# Nanobody variants against a bacterial thioesterase

The target is a bacterial thioesterase: MTSETKSEVTFKTPFRTKNQTVLAEWIDYNGHMNVAYYTLAFDKALDFFFEDVLDIGPSFVKKNNEGPFALKASYNYFSELLEGECFFVDISILDFDSKRVHLFGEMRKEKSLELSAVFETVLMNMDLSGRKVKHYPDRVLSLFSLFKSSLVQSNIPIEIGKKISLKK

The starting nanobody, numbered sequentially along its chain: QVQLVESGGGLVQAGGSLRLSCAASGSSVSYYFVGWYRQAPGKQRELVAAISRKGYILYADSVKGRFTLSRDNAKNTVYLQMNSLKPEDTAVYYCNVWGTEDYWGQGTQVTVSS

The two are predicted to dock like this:
């Protein structure tokens, strides 16, 4: 009798989350994924990253009353997602300081690898009991540094940092 | 309370290999985020490799492709295999377990001669 061996996973930046599937209730009257559910899907991807990799996700929040507040978010949409399609999110860290992290996510269709959307956000670390800014633990800052240093500049989507406008 | 004992350091020529061990007692390493840090004289301590509770492994760019972190839950030990060692890798190496409290080992010296 052979037991299955668990293997350690070495990952690269960007961090690729597990697949999500477009549910029927996510479809709007135009027949494709509603923009509100893009936001939900990106939030789920961040939860995977924060929980499973950084160890500061929902479990940490519940235990320590310390968690993120979003300060700003920006979304760019490139191709529609249809009911039943699978997609993943690649997460990268652009920058951080003692209490904030600037990151982006790239949503891609599983089969074609076509870019569907890009998400960019700044999160603030908060003490939820006092609702005050709180510095990240040193371990977390070290992890942010590793992810930032691994970022390849030419791989950053051109939409990152751009204002909403009609200009190309 | 968790106790950590590092071993496996020593003097090695550039290009050589060493395997560091971090043996834990008092609790399972699988319950914690585990990191290998190093500190060279006059420098800040830096994280070089880590494993999350879920088993995701991270490396600093300076050691990627040369160092391999692994965890053996049955022996309650975390390893750092260091290959293609460079003089710049000379430091005291520390194992760290992060949970409710931080636990650190005493460190093991690695010296890489040119």
């Amino acid at each position: 009798m052979t037991s299955e061996t668990k293997s350690e996973v070495t990952f690269k930046t960007p961090f690729r989350t597990k697949n999500q599937t477009v549910l029927a209730e996510w479809i709007d009257y135009n027949g494709h994924m509603n923009v509100a559910y893009y936001t939900l899907a990106f939030d789920k991807a961040l939860d995977f990253f924060f929980e499973d990799v950084l160890d500061i996700g929902p479990s940490f929040v519940k235990k320590n009353n310390e968690g993120p507040f979003a300060l700003k978010a920006s979304y760019n949409y490139f191709s529609e997602l249809l009911e039943g399609e699978c997609f993943f999110v690649d997460i990268s860290i652009l920058d951080f300081d003692s209490k904030r992290v600037h990151l982006f996510g790239e949503m891609r269709k599983e089969k074609s690898l076509e870019l569907s959307a890009v998400f960019e956000t700044v999160l603030m670390n908060m003490d939820l009991s006092g609702r005050k800014v709180k510095h990240y633990p040193d371990r977390v800052l070290s992890l942010f540094s590793l992810f930032k240093s691994s970022l390849v500049q030419s791989n950053i989507p051109i939409e990152i940092g751009k204002k909403i406008s009609l200009k190309k | 309370q968790v106790q950590l004992v590092e071993s496996g350091g020593g003097l090695v020529q550039a290009g050589g290999s060493l395997r560091l061990s971090c043996a834990a007692s008092g609790s399972s390493v699988s319950y914690y985020f585990v990191g290998w840090y190093r500190q060279a004289p006059g420098k800040q301590r830096e994280l070089v490799a880590a494993i999350s509770r879920k088993g995701y492994i991270l490396y600093a760019d300076s050691v990627k492709g040369r160092f391999t972190l692994s965890r053996d839950n049955a022996k309650n030990t975390v390893y750092l295999q260091m290959n293609s060692l460079k003089p710049e890798d000379t430091a005291v190496y520390y194992c760290n377990v992060w949970g409710t409290e931080d636990y650190w080992g005493q460190g093991t010296q690695v010296t890489v001669s040119s």

All structures and outcomes here come from computer predictions, not measurements, and real binding may differ.

1. The starting design is the first baseline. Its Ser52, in CDR2, hydrogen-bonds to the backbone of target Asp52 and touches target Val53, while its Lys54 forms a salt bridge with that aspartate. How does swapping both Ser52 and Lys54 to Tyr change binding? It sharply erodes predicted binding. No reliable pose emerges, perhaps because the rings crowd the site and remove a charge pair.

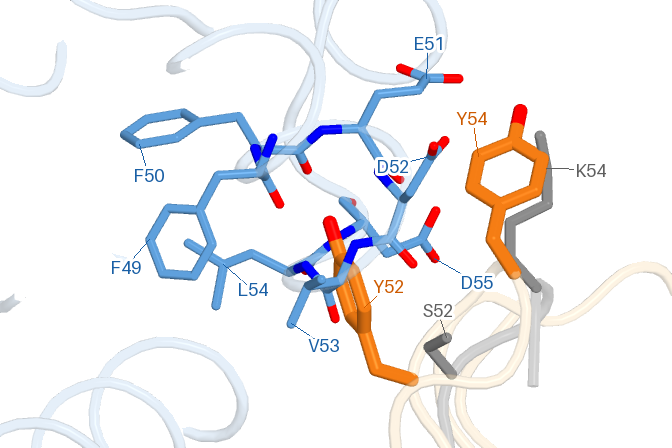
Ser52 to Tyr and Lys54 to Tyr, overlaid on the baseline pose near target Asp52 and Val53, with old side chains gray, new ones orange and target residues blue. Only one of the repeated predictions is pictured each time, with dashes for its possible hydrogen bonds; the discussion ignores those that don't recur across predictions.

2. Binder Ile51 rests against target Glu8, and binder Lys54 pairs with target Asp52. What is the effect of Ile51 to Val with Lys54 to Phe? Negative, in the prediction. The placement becomes uncertain. Phenylalanine cannot form the salt bridge, though the shorter valine may also contribute.

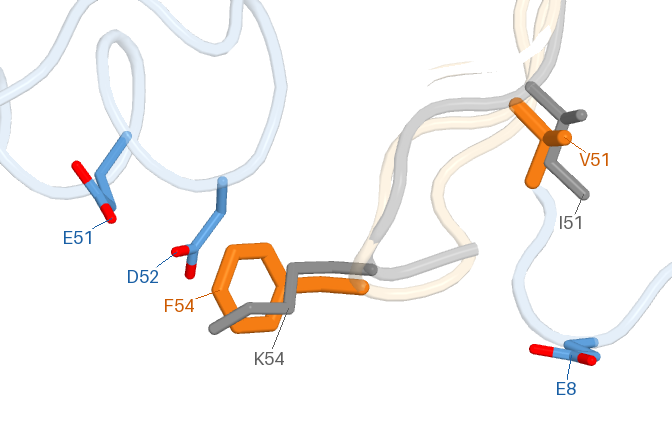
Ile51 to Val and Lys54 to Phe, with target Glu8 and Asp52.

3. Binder Ile51 touches target Glu8, and binder Ser52 bonds to the target backbone. With Ile51 to Val and Ser52 to Asp, does the variant hold on as well? No, it is predicted to hold on far less well. It finds no convincing pose, possibly because the new negative charge is repelled by target Asp52.

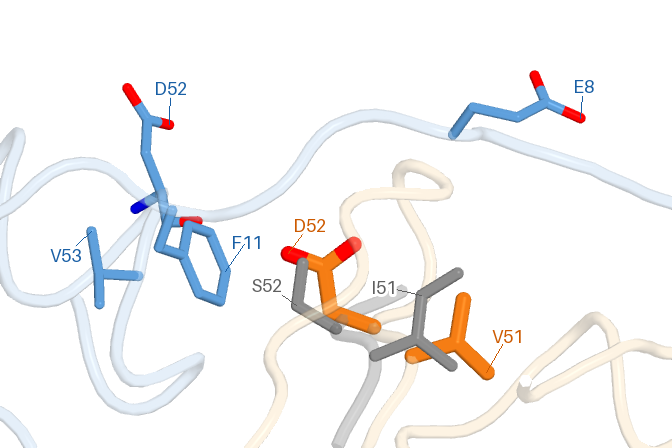
Ile51 to Val and Ser52 to Asp, with target Glu8, Asp52 and Val53.

4. Binder Phe33, in CDR1, lies against target Arg139 and Leu143, and binder Leu58 against target Phe11 and Phe147. Do Phe33 to Ile and Leu58 to Ile make a better binder? No, a worse one by prediction. Branching near the backbone may fit poorly at one site, but without a dependable pose neither swap can be singled out.

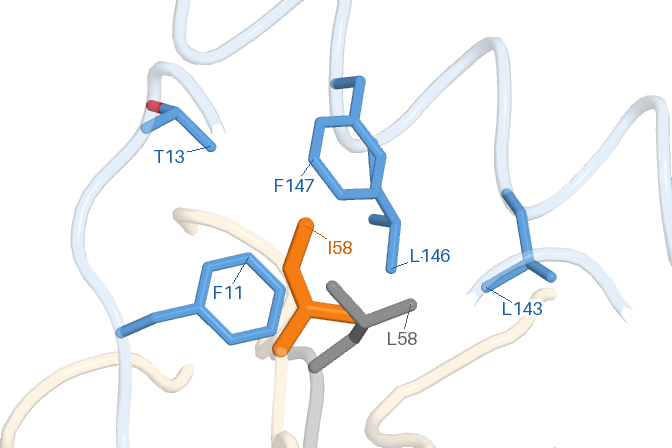
Leu58 to Ile, with target Phe11, Leu143 and Phe147.

5. Binder Arg53 forms a salt bridge with target Asp55, and binder Gly55 bonds backbone to backbone with target Val9. Does Arg53 to Asn with Gly55 to Asp favour or disfavour binding? It disfavours predicted binding. The pose is unresolved. Losing a positive charge and adding a negative one probably suits this acidic surface poorly.

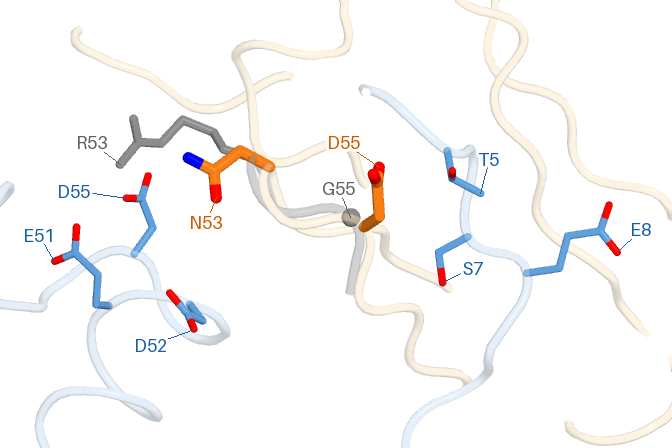
Arg53 to Asn and Gly55 to Asp, with target Glu8, Asp52 and Asp55.

6. Binder Ser52 sits against target Asp52 and Val53. How does Ser52 to Phe alone change binding? It severely erodes modelled binding, leaving no trustworthy pose. Taken with the tyrosine and aspartate variants, this suggests that the site needs a small, uncharged hydrogen-bond donor.

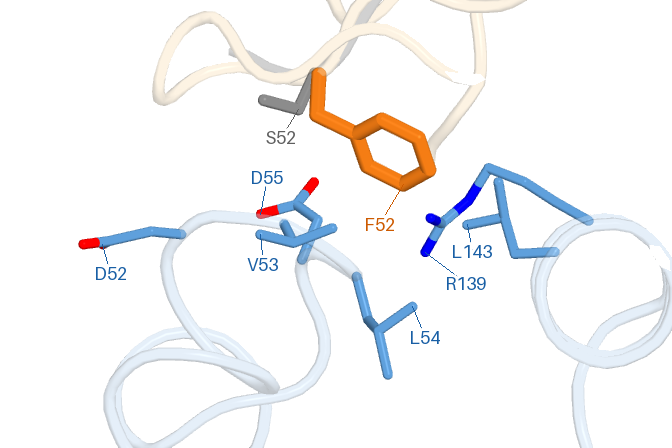
Ser52 to Phe, overlaid on the baseline pose near target Asp52 and Val53.

7. Binder Tyr56 nestles among target Val9, Phe11, Phe15, Asp52 and Val53, while binder Ile57 touches target Glu8 and pairs with the Val9 backbone. What is the effect of Tyr56 to Glu with Ile57 to Tyr? Strongly negative, as computed. The model cannot place the variant with confidence. Glutamate likely suits a largely oily pocket beside an aspartate badly, although the other swap may share the cost.

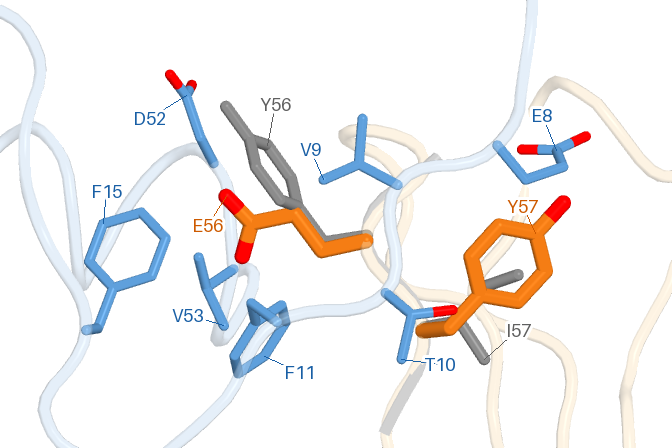
Tyr56 to Glu and Ile57 to Tyr, overlaid on the baseline pose near target Val9, Phe11, Phe15 and Asp52.

8. Binder Phe33 contacts target Arg139 and Leu143, while binder Val34 has no lasting contact. With Phe33 to Gly and Val34 to Thr, does the variant hold on as well? Yes, and far better by prediction, so it becomes the baseline. The Gly33 backbone bonds to target Asp55, binder Arg53 trades its salt bridge there for a backbone hydrogen bond, and binder Trp98 leaves target Phe60 for Asp55 and Leu143. Removing the ring may allow closer seating, though Thr34, still without steady contact, could help indirectly.

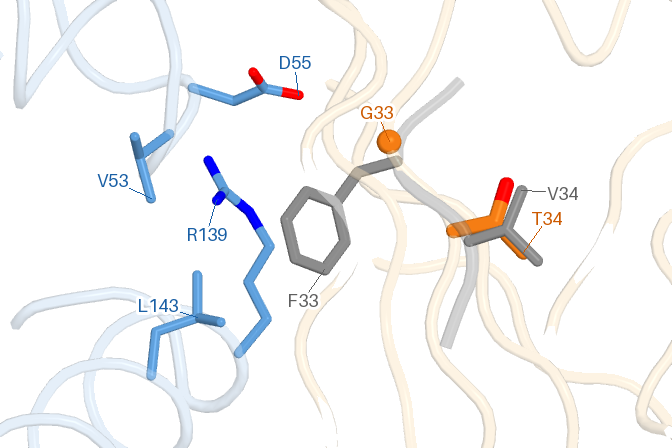
Phe33 to Gly and Val34 to Thr, with target Asp55, Arg139 and Leu143.

9. Binder Asn96, in CDR3, only grazes target Arg139. Does Asn96 to Asp make a better binder? No, its predicted binding is about the same, and the baseline stays. Binder Leu58 gains contact with target Val53, but Asp96 forms no lasting salt bridge, perhaps being too far from the arginine.

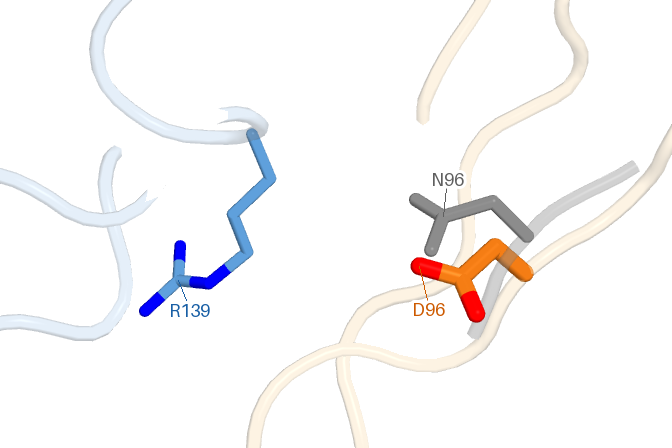
Asn96 to Asp, with target Arg139.

10. Binder Leu58 fits against target Phe11, Leu143 and Phe147, and binder Tyr59 lies on target Thr10. Does Leu58 to Trp with Tyr59 to Asp favour or disfavour binding? It heavily disfavours computed binding. No credible pose remains. Tryptophan may overfill the hydrophobic patch, and aspartate offers little surface to cover the threonine.

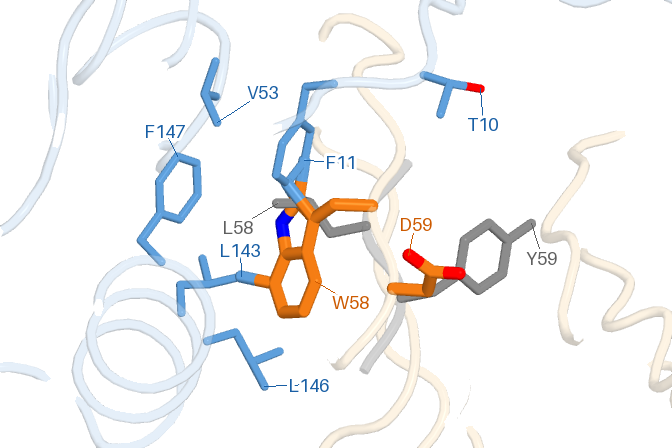
Leu58 to Trp and Tyr59 to Asp, with target Thr10, Phe11, Leu143 and Phe147.

11. Binder Tyr59 covers target Thr10, and binder Trp98 contacts target Asp55, Arg139 and Leu143. How do Tyr59 to Trp and Trp98 to Tyr change binding? They greatly erode predicted binding. Trp59 leaves Thr10 and merely brushes target Phe11 and Leu146. Tyr98 bonds to Asp55 but loses Leu143, and binder Gly33 loses its bond to Asp55. These losses apparently outweigh the gains, which include a salt bridge from binder Asp102 to Arg139.

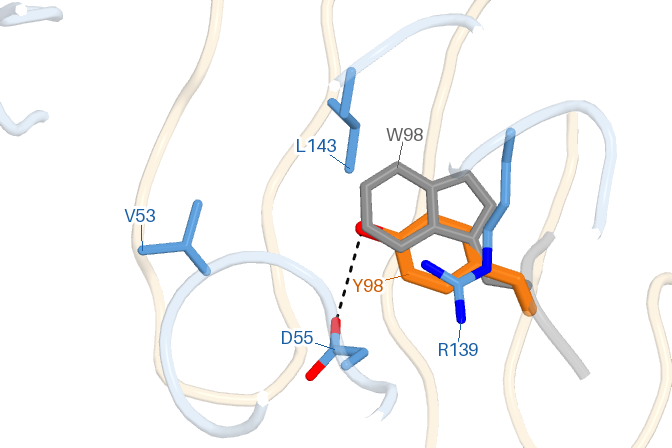
Trp98 to Tyr, with target Asp55, Arg139 and Leu143.

12. Binder Tyr56 now touches target Val9, Phe15, Asp52 and Val53. What is the effect of Tyr56 to Trp? Negative, the model predicts. Tryptophan keeps those neighbours and adds target Phe11, while binder Leu47 and Leu58 gain contacts on the target's helix. The contacts do not explain the decline, though the larger ring may fit awkwardly.

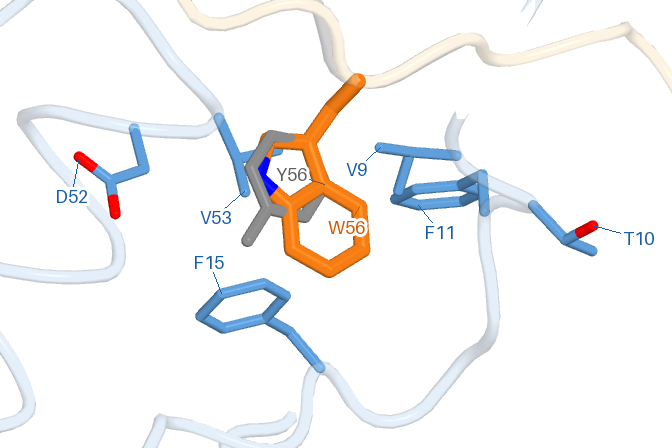
Tyr56 to Trp, with target Val9, Phe11, Phe15, Asp52 and Val53.

13. Binder Gly55 pairs with the backbone of target Val9. With Gly55 to Gln, does the variant hold on as well? Yes, about as well in the prediction, and the baseline is kept. A backbone hydrogen bond to target Ser7 replaces the old one, and binder Leu47 reaches target Leu143, so the exchange seems even.

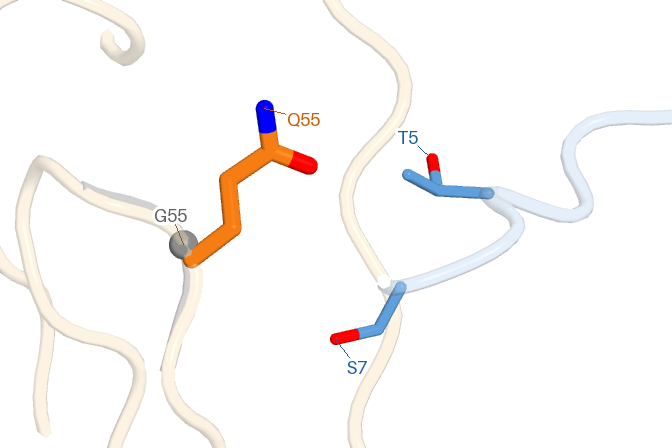
Gly55 to Gln, with target Thr5 and Ser7.

14. Binder Leu58 contacts target Phe11, Leu143 and Phe147, while binder Thr100 skims target Lys63 and Asn64. Do Leu58 to Ile and Thr100 to Gly make a better binder? Yes, according to the model, and this is the new baseline. Ile58 trades Leu143 for target Leu146, binder Leu47 picks up Leu143, and Gly100 stays peripheral. Binder Thr34 and Ile51 gain backbone hydrogen bonds to target Arg139, while binder Gly33 loses Asp55 and binder Trp98 loses Leu143. Repacking may help, but Ile58 also appeared in the weaker variant 4 and cannot take the credit alone.

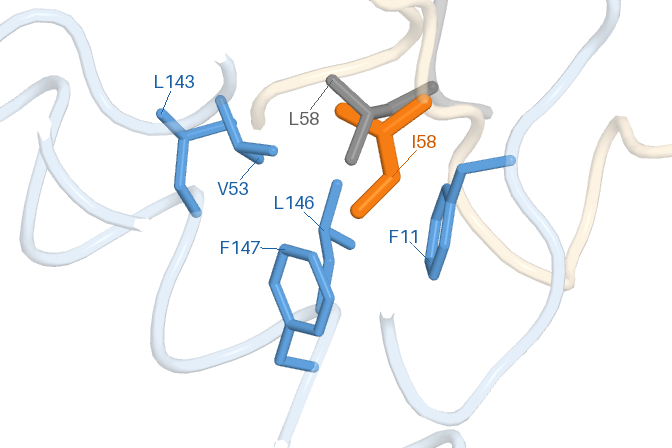
Leu58 to Ile, with target Phe11, Leu143, Leu146 and Phe147.

15. Binder Tyr31, in CDR1, makes no sustained target contact. Does Tyr31 to Asp favour or disfavour binding? It favours predicted binding and joins the baseline. Aspartate makes no sustained contact either, so the interface offers no explanation; an effect on loop shape is possible.

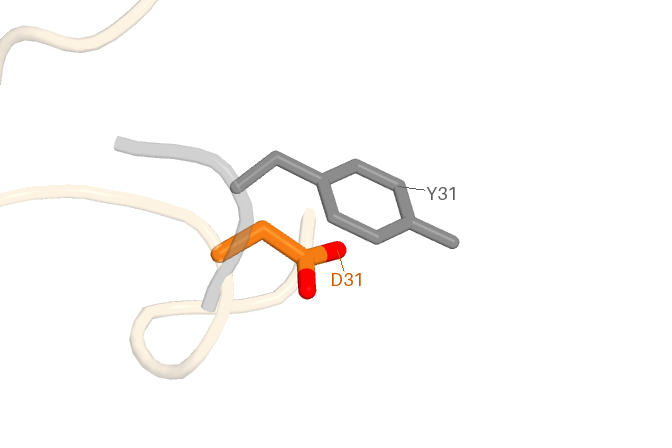
Tyr31 to Asp, with no target residue near enough to draw.

16. Binder Tyr59 rests on target Thr10, and binder Gly99 grazes target Lys63. How do Tyr59 to Arg and Gly99 to Ala change binding? They steeply erode expected binding. Arg59 hardly reaches Thr10, Ala99 has no steady partner, and the nanobody shifts. Binder Leu47 loses target Leu143 and Leu146, and binder Tyr56 loses target Asp52. Tyrosine at 59 may steady the pose, though it is never swapped alone.

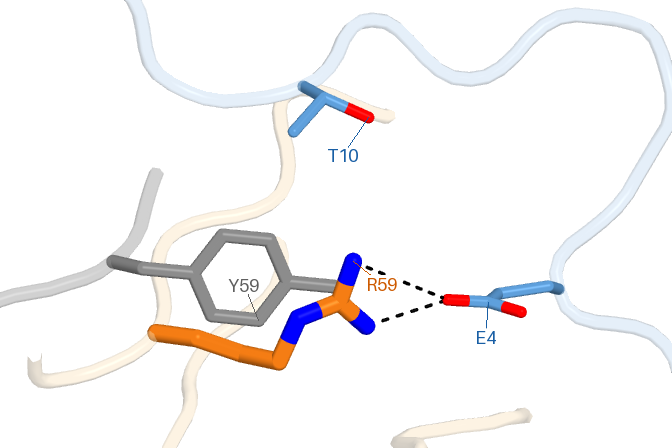
Tyr59 to Arg, with target Glu4 and Thr10.

17. Binder Tyr56 currently lies against target Phe11, Phe15 and Asp52. What is the effect of Tyr56 to Phe? Strongly negative in the model. The ring leaves Phe11 for target Val9 and Val53, and binder Leu47 loses target Leu143 and Leu146. Since tryptophan also falls short, tyrosine's size and hydroxyl together probably position the ring.

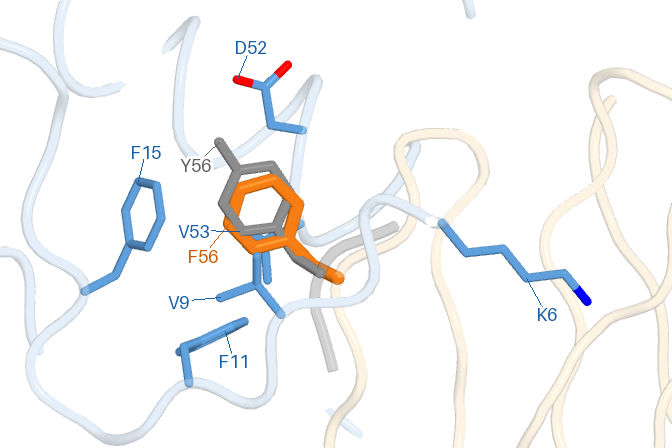
Tyr56 to Phe, with target Val9, Phe11, Phe15, Asp52 and Val53.

18. Binder Ile57 pairs backbone to backbone with target Val9 and Phe11, and binder Asn96 brushes target Arg139. With Ile57 to Arg and Asn96 to Gln, does the variant hold on as well? No, it is expected to hold on less well. Gln96 stays marginal, while Arg57 touches target Glu8 and the pose moves. Binder residues 55 and 57 lose their backbone pairing, which likely costs more than new bonds to target Lys63 and Asp55 return.

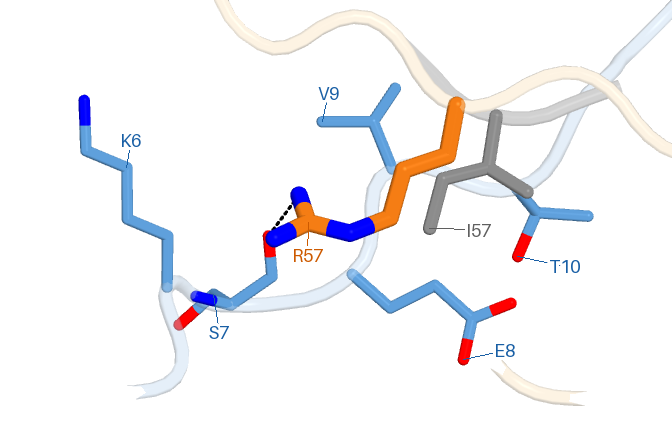
Ile57 to Arg, with target Glu8, Val9 and Thr10.

The best design is variant 15, carrying Tyr31 to Asp, Phe33 to Gly, Val34 to Thr, Leu58 to Ile and Thr100 to Gly. It has a confidently modelled interface and is predicted to bind far better than the start.

Its sequence: QVQLVESGGGLVQAGGSLRLSCAASGSSVSDYGTGWYRQAPGKQRELVAAISRKGYIIYADSVKGRFTLSRDNAKNTVYLQMNSLKPEDTAVYYCNVWGGEDYWGQGTQVTVSS

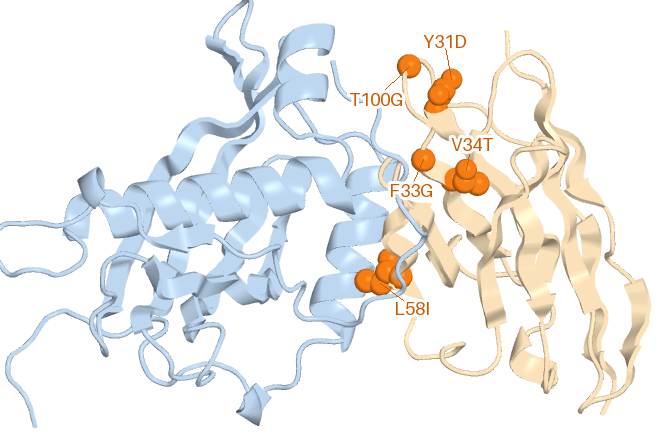
The final complex, with the target pale blue, the binder pale orange and the changed side chains as orange spheres.

The predictions favour a binder anchored by CDR2, with the backbone of Gly55 and Ile57 paired along target Val9 and Phe11. They favour small, polar Ser52 and positive Lys54 at target Asp52, tyrosine specifically at 56 beside target Phe11 and Phe15, and Tyr59 over target Thr10. Medium aliphatic side chains at binder 47 and 58 cover the target's hydrophobic patch around Leu143, Leu146 and Phe147. Binder Arg53 and Trp98 meet target Asp55, and framework Arg71 pairs with target Glu8. Glycine at binder 33 and 100 and threonine at 34 are favoured as parts of paired swaps, and aspartate at 31 on its own.

The predictions argue against bulk or negative charge at binder 52, other aromatic rings at 56, and swaps that loosen the backbone pairing. Less certainly, since these come with other swaps, they discourage removing Lys54, replacing Tyr59 or putting a large ring at 58.